The target is an HxlR-family transcriptional regulator from Campylobacterales, possibly just one domain of the protein. Its binding site is mostly helical, with adjoining loops, and mixes aromatic, polar and charged side chains.

Target sequence: MIKFNNKEYSSSSEIFFDIFNDRLKLMIIWYLKNSTLRFKELFEYLQPITKKTLTIKLKELEQLNLIHRKAFADVPPKVEYSLTEYGNNLKPVIDEILIWSQTYAKTFGETISEDLK

Starting binder, a nanobody: QVQLQESGGGLVQPGGSLRLSCAASGTIYSFFLMGWYRQAPGKERELVASIPIRGGPIYAESVEGRFTISRDNVKNTLYLQMNSLKPEDTAMYYCRDGHFDSWGQGTQVTVSS

Predicted structure:
């Protein structure tokens, strides 16, 4: 039995599923993999999303010590996000997800051209 | 683990157009976040445009309305259409894959006044 964040888990792997119960938090970490990004950039990259939803997900990741938030006293104010040491530990996991997904898609999927407007 | 090769740079008159290409090669492709950056002599490398796997592209304020980033997932190629070019756009232009943190060698764009 593992106690974490006022919850009890039968296995440490359950912590991962609880943290990443939707794709938004993992996508945020993926965009930050090798980039320091501002709120505005993440907001555009994650469309369709509301600013409220993005704010909630960023606060959750910050509370989990997976991302840093750095505020600048600029006009207008600027806020940047980057991975912590612990967020960086997810980079190899993201790499393996990509490798598996691309191999799987080559077998069962079809690459098609996008229609542009 | 991706190799990037830019092309399409050159010398152009102000008001002219160029289309940059970035061919990606390798065994695994991300395209999760791709971007064009530029570096003028004596200046830091700056983001020109980026395109995510989903959602909308982002442009530097100085190029918005003039440049268009796009990609072809069949050819594994990223594009930058540059219209209404200005002398201030003179720089070495680099393609980047944000997932791998991979950079091309660059292509020179020169806009003569």
């Amino acid at each position: 039995m593992i106690k974490f964040n006022n919850k009890e888990y039968s296995s440490s792997s359950e912590i991962f599923f609880d943290i990443f119960n939707d794709r938004l938090k993992l996508m945020i970490i993926w965009y930050l993999k090798n980039s320091t990004l501002r709120f505005k950039e993440l907001f555009e990259y994650l469309q369709p999303i509301t600013k409220k939803t993005l704010t909630i997900k960023l606060k959750e990741l910050e509370q989990l010590n997976l991302i840093h938030r750095k505020a600048f006293a600029d006009v207008p104010p600027k806020v940047e996000y980057s991975l912590t040491e612990y967020g960086n530990n997810l980079k190899p996991v993201i790499d393996e997800i990509l490798i598996w997904s691309q191999t799987y898609a080559k077998t069962f999927g079809e690459t098609i051209s996008e229609d542009l407007k | 683990q991706v190799q990037l090769q830019e092309s399409g740079g050159g010398l152009v008159q102000p008001g002219g157009s160029l289309r940059l290409s970035c061919a990606a090669s390798g065994t695994i492709y991300s395209f999760f976040l791709m971007g064009w950056y530029r570096q003028a002599p004596g200046k830091e490398r700056e983001l020109v445009a980026s395109i995510p796997i989903r959602g909308g592209p982002i442009y530097a304020e100085s190029v918005e309305g003039r440049f268009t980033i796009s990609r072809d997932n069949v050819k594994n190629t990223l594009y930058l259409q540059m219209n209404s070019l200005k002398p201030e756009d003179t720089a070495m232009y680099y393609c980047r894959d944000g997932h791998f943190d991979s950079w091309g060698q660059g292509t020179q764009v020169t806009v003569s006044s």

All structures and binding effects here come from computation, not experiment. Residues are numbered sequentially along each chain, without an antibody numbering scheme. Each candidate carries substitutions in the binder and is compared with the template, the best design so far.

Problem. Is the target predicted to be bound less tightly after T27→E and R96→E?

Solution. Yes, much less tightly, and no reliable pose emerges. In the template, T27 in CDR1 makes a backbone hydrogen bond to target Q102, while R96 in CDR3 bonds to target S35 and the backbone of N34. Glutamate cannot replace arginine as a hydrogen-bond donor, a plausible cause, though either substitution could be responsible.

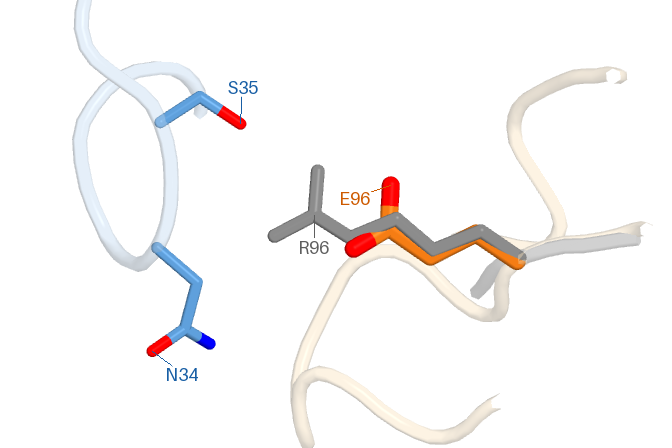
R96→E overlaid on the template's pose near target N34 and S35, with the old side chain gray, the new one orange and target residues blue. In every panel, a dashed line is a polar contact in that particular model; the text follows the consensus of the predictions, so the two can differ.

Problem. Is L33→M a gain or a loss for predicted binding?

Solution. Seemingly a large loss, with the binder's placement left uncertain. L33 in CDR1 rests against target Y31 and Y45. Methionine is also hydrophobic, so leucine's compact, branched shape probably matters beside these rings.

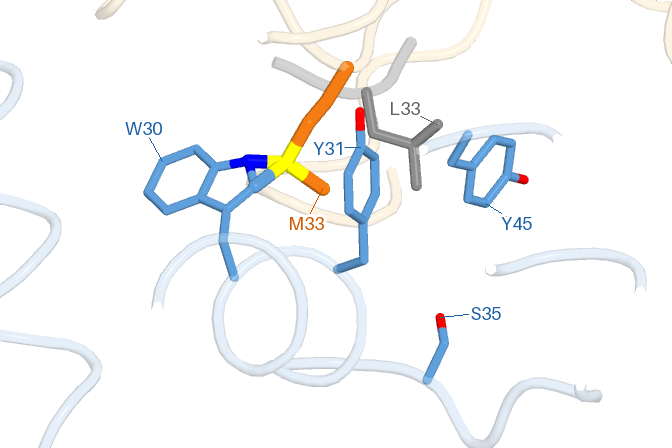
L33→M with target W30, Y31, S35 and Y45.

Problem. What is the expected effect of R54→N with G98→A?

Solution. They are expected to enhance binding. R54 in CDR2 puts a positive charge near target R23, whereas neutral asparagine only grazes R23, Y31 and Q47. In CDR3, alanine keeps glycine's backbone hydrogen bond to target N34, and binder S50 gains packing against target Y45. Relief of repulsion is a likely explanation, although alanine may also help by stiffening its loop. Both substitutions enter the template.

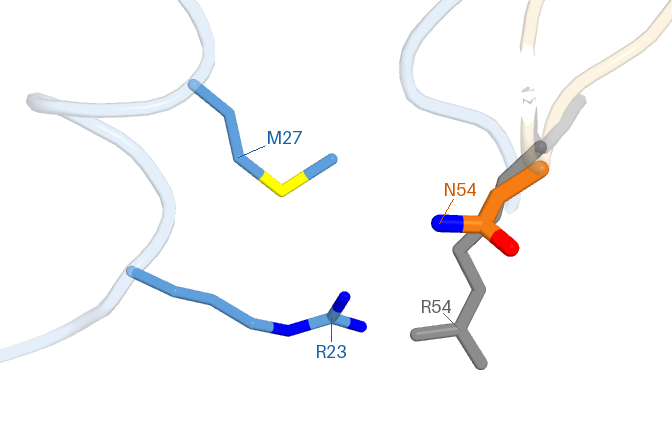
R54→N with target R23 and M27.

Problem. Does Y29→I lose or gain predicted affinity?

Solution. It loses a great deal, and the complex cannot be modelled with confidence. Y29 in CDR1 bonds to target Q102 through its backbone, which isoleucine could also do, so the contacts do not explain this result.

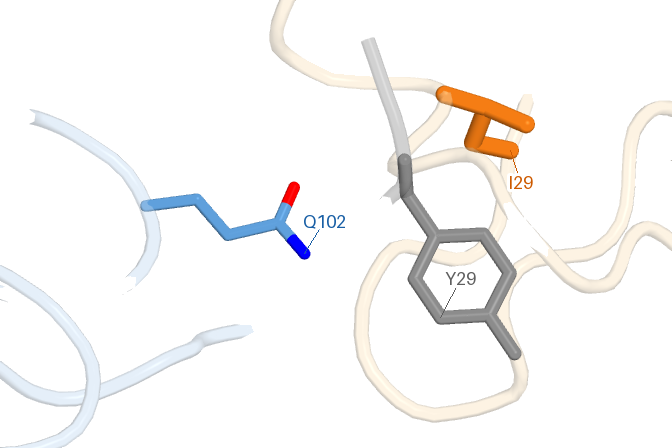
Y29→I overlaid on the template's pose near target Q102.

Problem. Is the H99→D candidate predicted to be a stronger binder?

Solution. No, it is far weaker and has no dependable pose. H99 in CDR3 hydrogen-bonds to target W30 and D95, nestles against W30, K33 and L98, and makes backbone bonds to K33 and N34. Aspartate lacks the ring and would bring a negative charge close to D95, so it probably spoils both packing and polar pairing.

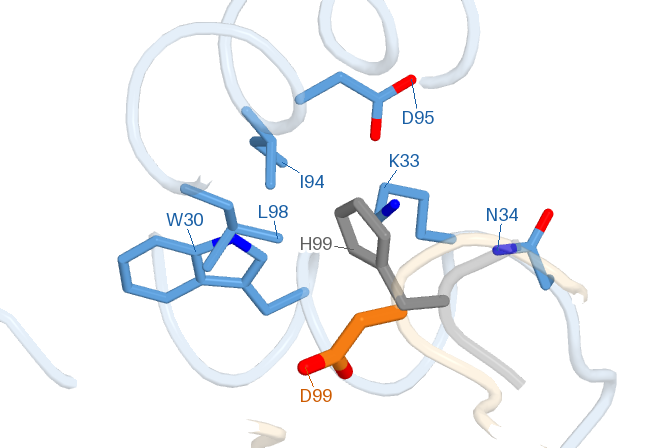
H99→D with target W30, K33, N34, D95 and L98.

Problem. Will the modelled binder hold the target less tightly after S30→Y and P52→V?

Solution. Yes, far less tightly, with no convincing placement. S30 in CDR1 only brushes target L98, while P52 in CDR2 lies against target Y31 and Y45. Tyrosine may be too bulky, or losing proline may loosen CDR2; the pair cannot distinguish these possibilities.

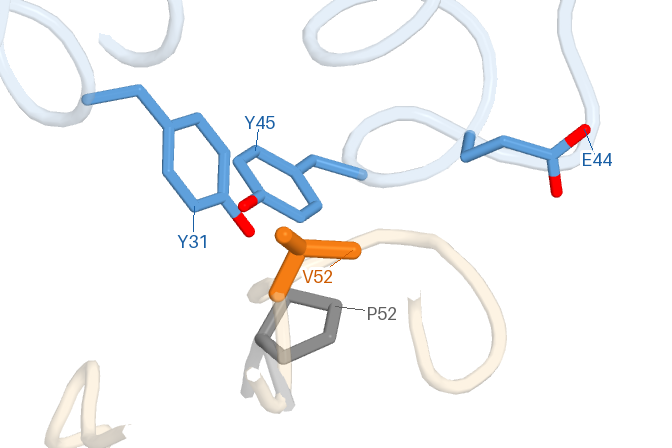
P52→V overlaid on the template's pose near target Y31, E44 and Y45.

Problem. Do S50→T and D101→L amount to a predicted gain or loss?

Solution. Seemingly a heavy loss, and the pose is in doubt. S50 in CDR2 both touches and hydrogen-bonds to target Y45, and D101 in CDR3 sits against target N34. Threonine keeps a hydroxyl but adds a methyl that may crowd Y45, while leucine may be a poor neighbour for polar N34.

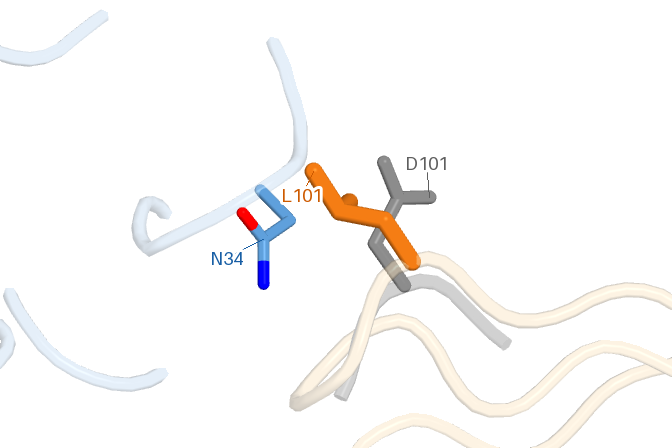
D101→L overlaid on the template's pose near target N34.

Problem. How are T27→S and S50→A expected to affect binding?

Solution. They should diminish it greatly, and no trustworthy pose is found. Serine could in principle keep the backbone bond from binder position 27 to target Q102. Alanine, however, removes the hydroxyl that S50 offers target Y45, making it the likelier, though unproven, cause.

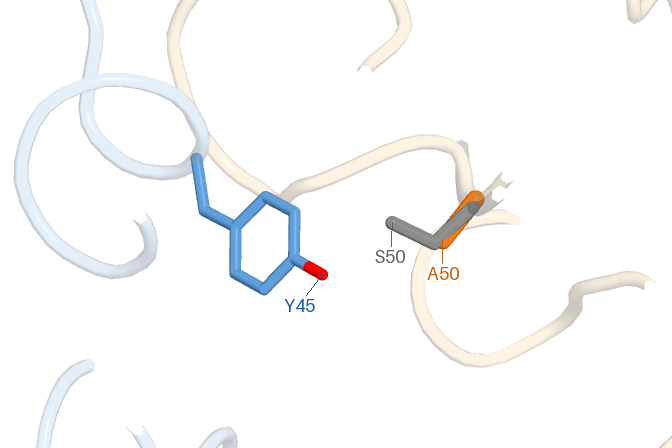
S50→A overlaid on the template's pose near target Y45.

Problem. Does predicted affinity fall or rise with Y29→R?

Solution. It falls sharply, leaving the binding mode unresolved. Arginine, like isoleucine, has the backbone needed to bond to target Q102. That two such different replacements fare badly suggests the tyrosine ring supports the shape of CDR1, something the contacts cannot establish.

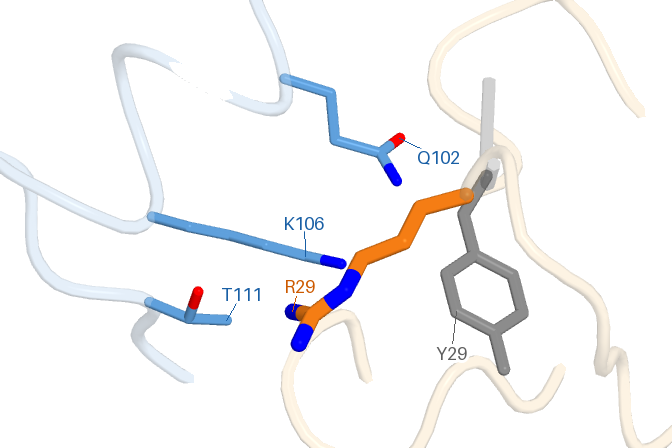
Y29→R overlaid on the template's pose near target Q102, K106 and T111.

Problem. Does G56→R make a stronger binder in the model?

Solution. Yes, stronger. G56 in CDR2 offers only a backbone-to-backbone hydrogen bond with target E44. Arginine keeps it, adds a salt bridge to E44 and a hydrogen bond to target Q47, and lies against both residues. A long, positive side chain appears well suited to this acidic edge, and R56 joins the template.

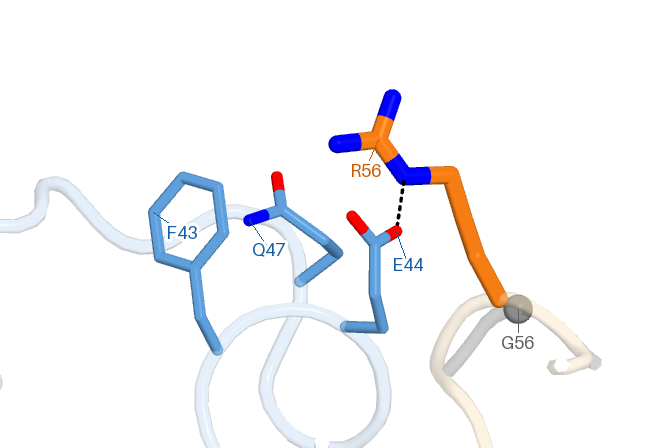
G56→R with target F43, E44 and Q47.

Problem. Is the target expected to be held less tightly after R56→K and I58→P?

Solution. Yes, by a wide margin, with no reliable pose. Lysine keeps the charge but may not reproduce arginine's contacts with target E44 and Q47. Proline removes the isoleucine side chain that covers target E41, E44 and Y45, and may distort the CDR2 backbone, so lysine alone cannot be blamed.

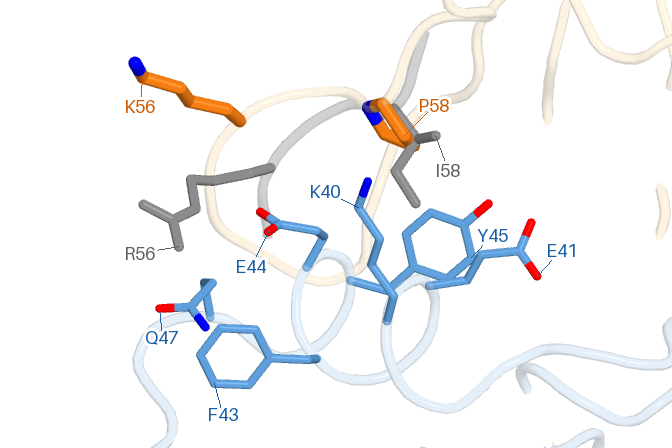
R56→K and I58→P overlaid on the template's pose near target E41, E44, Y45 and Q47.

Problem. Is I53→D with I58→Y a gain or a loss in the prediction?

Solution. Seemingly a gain. In CDR2, I53 scarcely reaches target Y31, whereas aspartate hydrogen-bonds to it. Tyrosine at 58 keeps the contacts with target E41, E44 and Y45 and extends to K40. Together these apparently outweigh two lost hydrogen bonds, from binder R56 to target Q47 and from binder N73 to target E114. Both substitutions are carried forward.

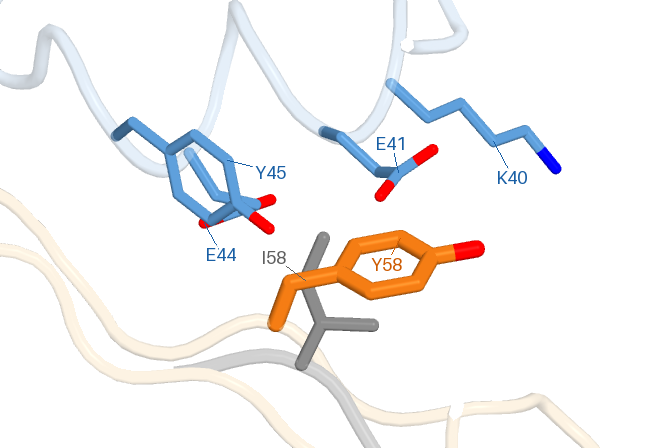
I58→Y with target K40, E41, E44 and Y45.

Problem. What effect on binding is expected from G55→L and R56→P?

Solution. Binding is expected to drop steeply, and the placement becomes uncertain. G55 only skims target E44, Y45 and Q47, but its flexibility may help CDR2 turn. Proline at 56 cannot form the salt bridge to E44 and has no backbone NH to donate. Either change could disrupt the loop.

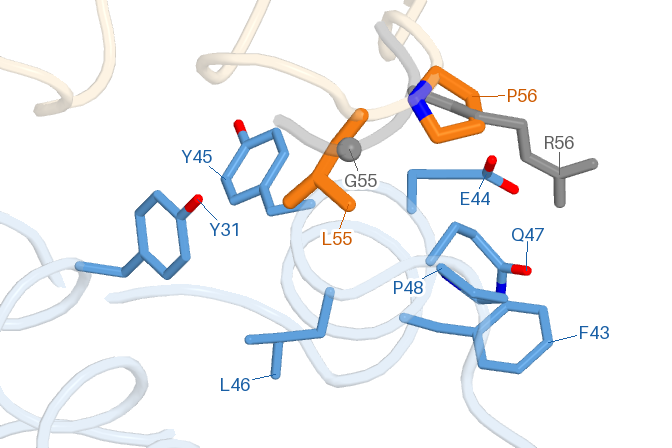
G55→L and R56→P overlaid on the template's pose near target E44, Y45 and Q47.

Problem. Relative to the template, does D53→W lose or gain computed affinity?

Solution. It loses affinity. Tryptophan picks up contact with target M27 but gives up aspartate's hydrogen bond to target Y31. A small polar partner for the tyrosine seems worth more here than added hydrophobic bulk.

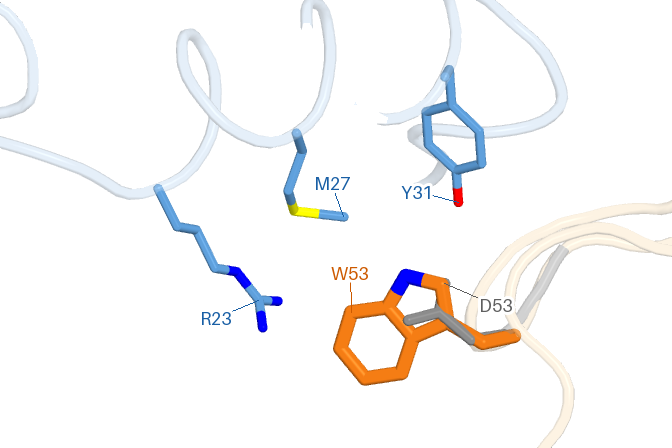
D53→W with target R23, M27 and Y31.

Problem. Do S50→I and R56→N give a stronger predicted binder?

Solution. No, a much weaker one, without a credible pose. Isoleucine has no hydroxyl for target Y45, and asparagine is short and lacks the charge to pair with target E44. Two polar links are removed together, so their separate costs are unknown.

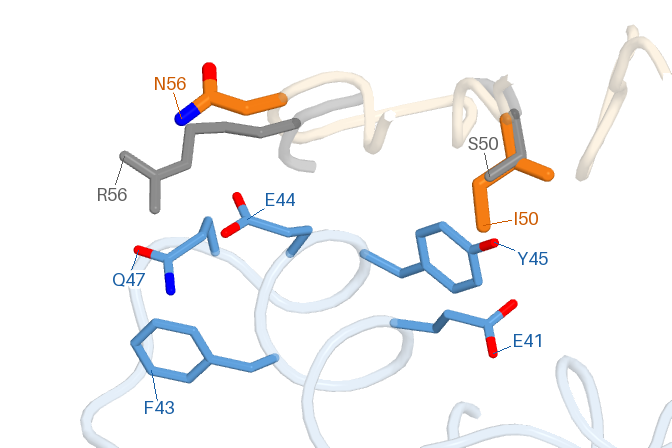
S50→I and R56→N overlaid on the template's pose near target E44, Y45 and Q47.

Problem. Is the target predicted to be bound less tightly after T27→S and D101→N?

Solution. No, about equally tightly, so the template stays. In this template T27 has no persistent target contact, and serine makes none either. Asparagine sits against target N34 as aspartate does, suggesting that the charge at 101 is dispensable, and binder N73 regains its bond to target E114. The tolerance of T27→S here also points toward S50→A as the trouble in their earlier pairing.

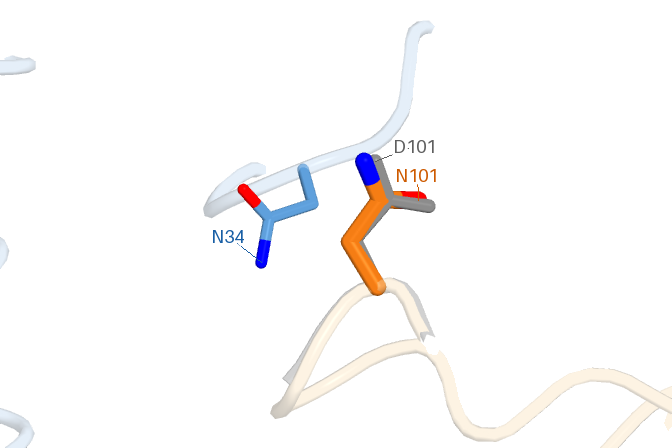
D101→N with target N34.

Problem. Does the model treat R56→T with H99→K as a gain or a loss?

Solution. Seemingly a severe loss, with no well-defined pose. Threonine gives up the salt bridge to target E44. Lysine might pair with target D95, but it lacks the ring that histidine sets among target W30, K33 and L98. Both changes plausibly contribute.

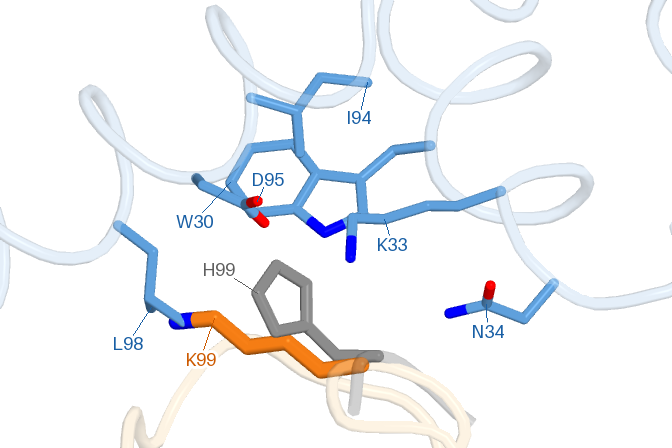
H99→K overlaid on the template's pose near target W30, K33, D95 and L98.

Problem. What is the expected effect of Y58→L and A98→H?

Solution. They are expected to diminish binding. Leucine still touches target E41, E44 and Y45 but no longer K40. Histidine keeps the backbone bond to target N34 and bonds to target S35, while binder R96 loses its own bond to S35. Binder R56 recovers its bond to target Q47, and binder H99 gains packing against target D95. These gains apparently do not offset the reduced coverage at 58 or the exchange at S35.

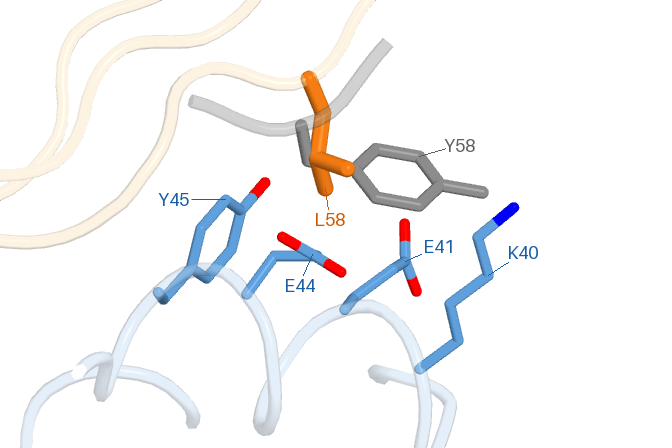
Y58→L with target K40, E41, E44 and Y45.

Problem. Is predicted affinity lost or gained with F32→Y and L33→Y?

Solution. Much is lost, and the binder cannot be placed confidently. In CDR1, F32 leans on target W30 and Y31, and L33 on Y31 and Y45. An extra hydroxyl at 32 or a larger ring at 33 may upset this hydrophobic fit, consistent with the earlier sensitivity to L33→M.

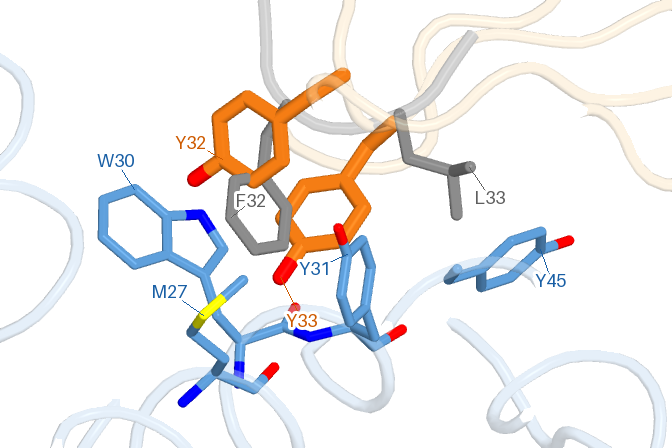
F32→Y and L33→Y overlaid on the template's pose near target W30, Y31 and Y45.

The best design overall carries I53→D, R54→N, G56→R, I58→Y and G98→A. It is predicted to bind far better than the starting nanobody, and its interface is modelled with confidence.

Final sequence: QVQLQESGGGLVQPGGSLRLSCAASGTIYSFFLMGWYRQAPGKERELVASIPDNGRPYYAESVEGRFTISRDNVKNTLYLQMNSLKPEDTAMYYCRDAHFDSWGQGTQVTVSS

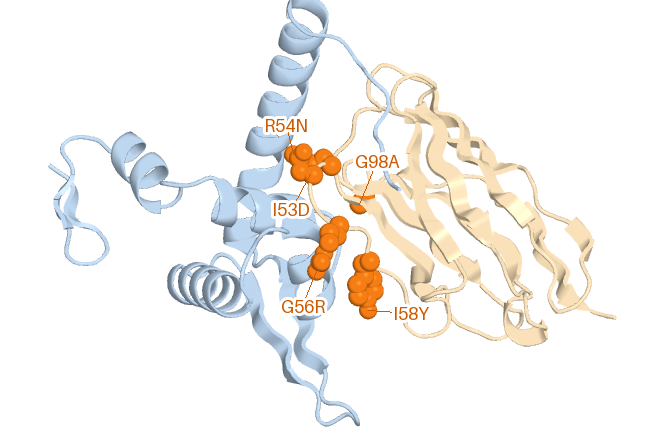
The whole final complex, with the target pale blue, the binder pale orange and side chains that differ from the start as orange spheres.

The predictions favor a closely fitted hydrophobic surface against target W30, Y31 and Y45, supplied by binder F32, L33 and P52, with the small hydroxyl side chain of S50 bonding to Y45. In CDR3 they favor histidine at 99, linking target W30 and D95, and arginine at 96, donating hydrogen bonds to target N34 and S35. Alanine suits 98, and either aspartate or asparagine serves at 101.

Around this core, the models prefer arginine at 56 for target E44, a broad tyrosine ring at 58 across target K40, E41, E44 and Y45, a small polar acceptor at 53 for target Y31, and a neutral residue at 54. They argue against positive charge beside target R23, acid beside target D95, tryptophan at 53, new prolines in CDR2, and replacement of binder Y29 or L33. Preferences drawn only from paired substitutions remain the least certain.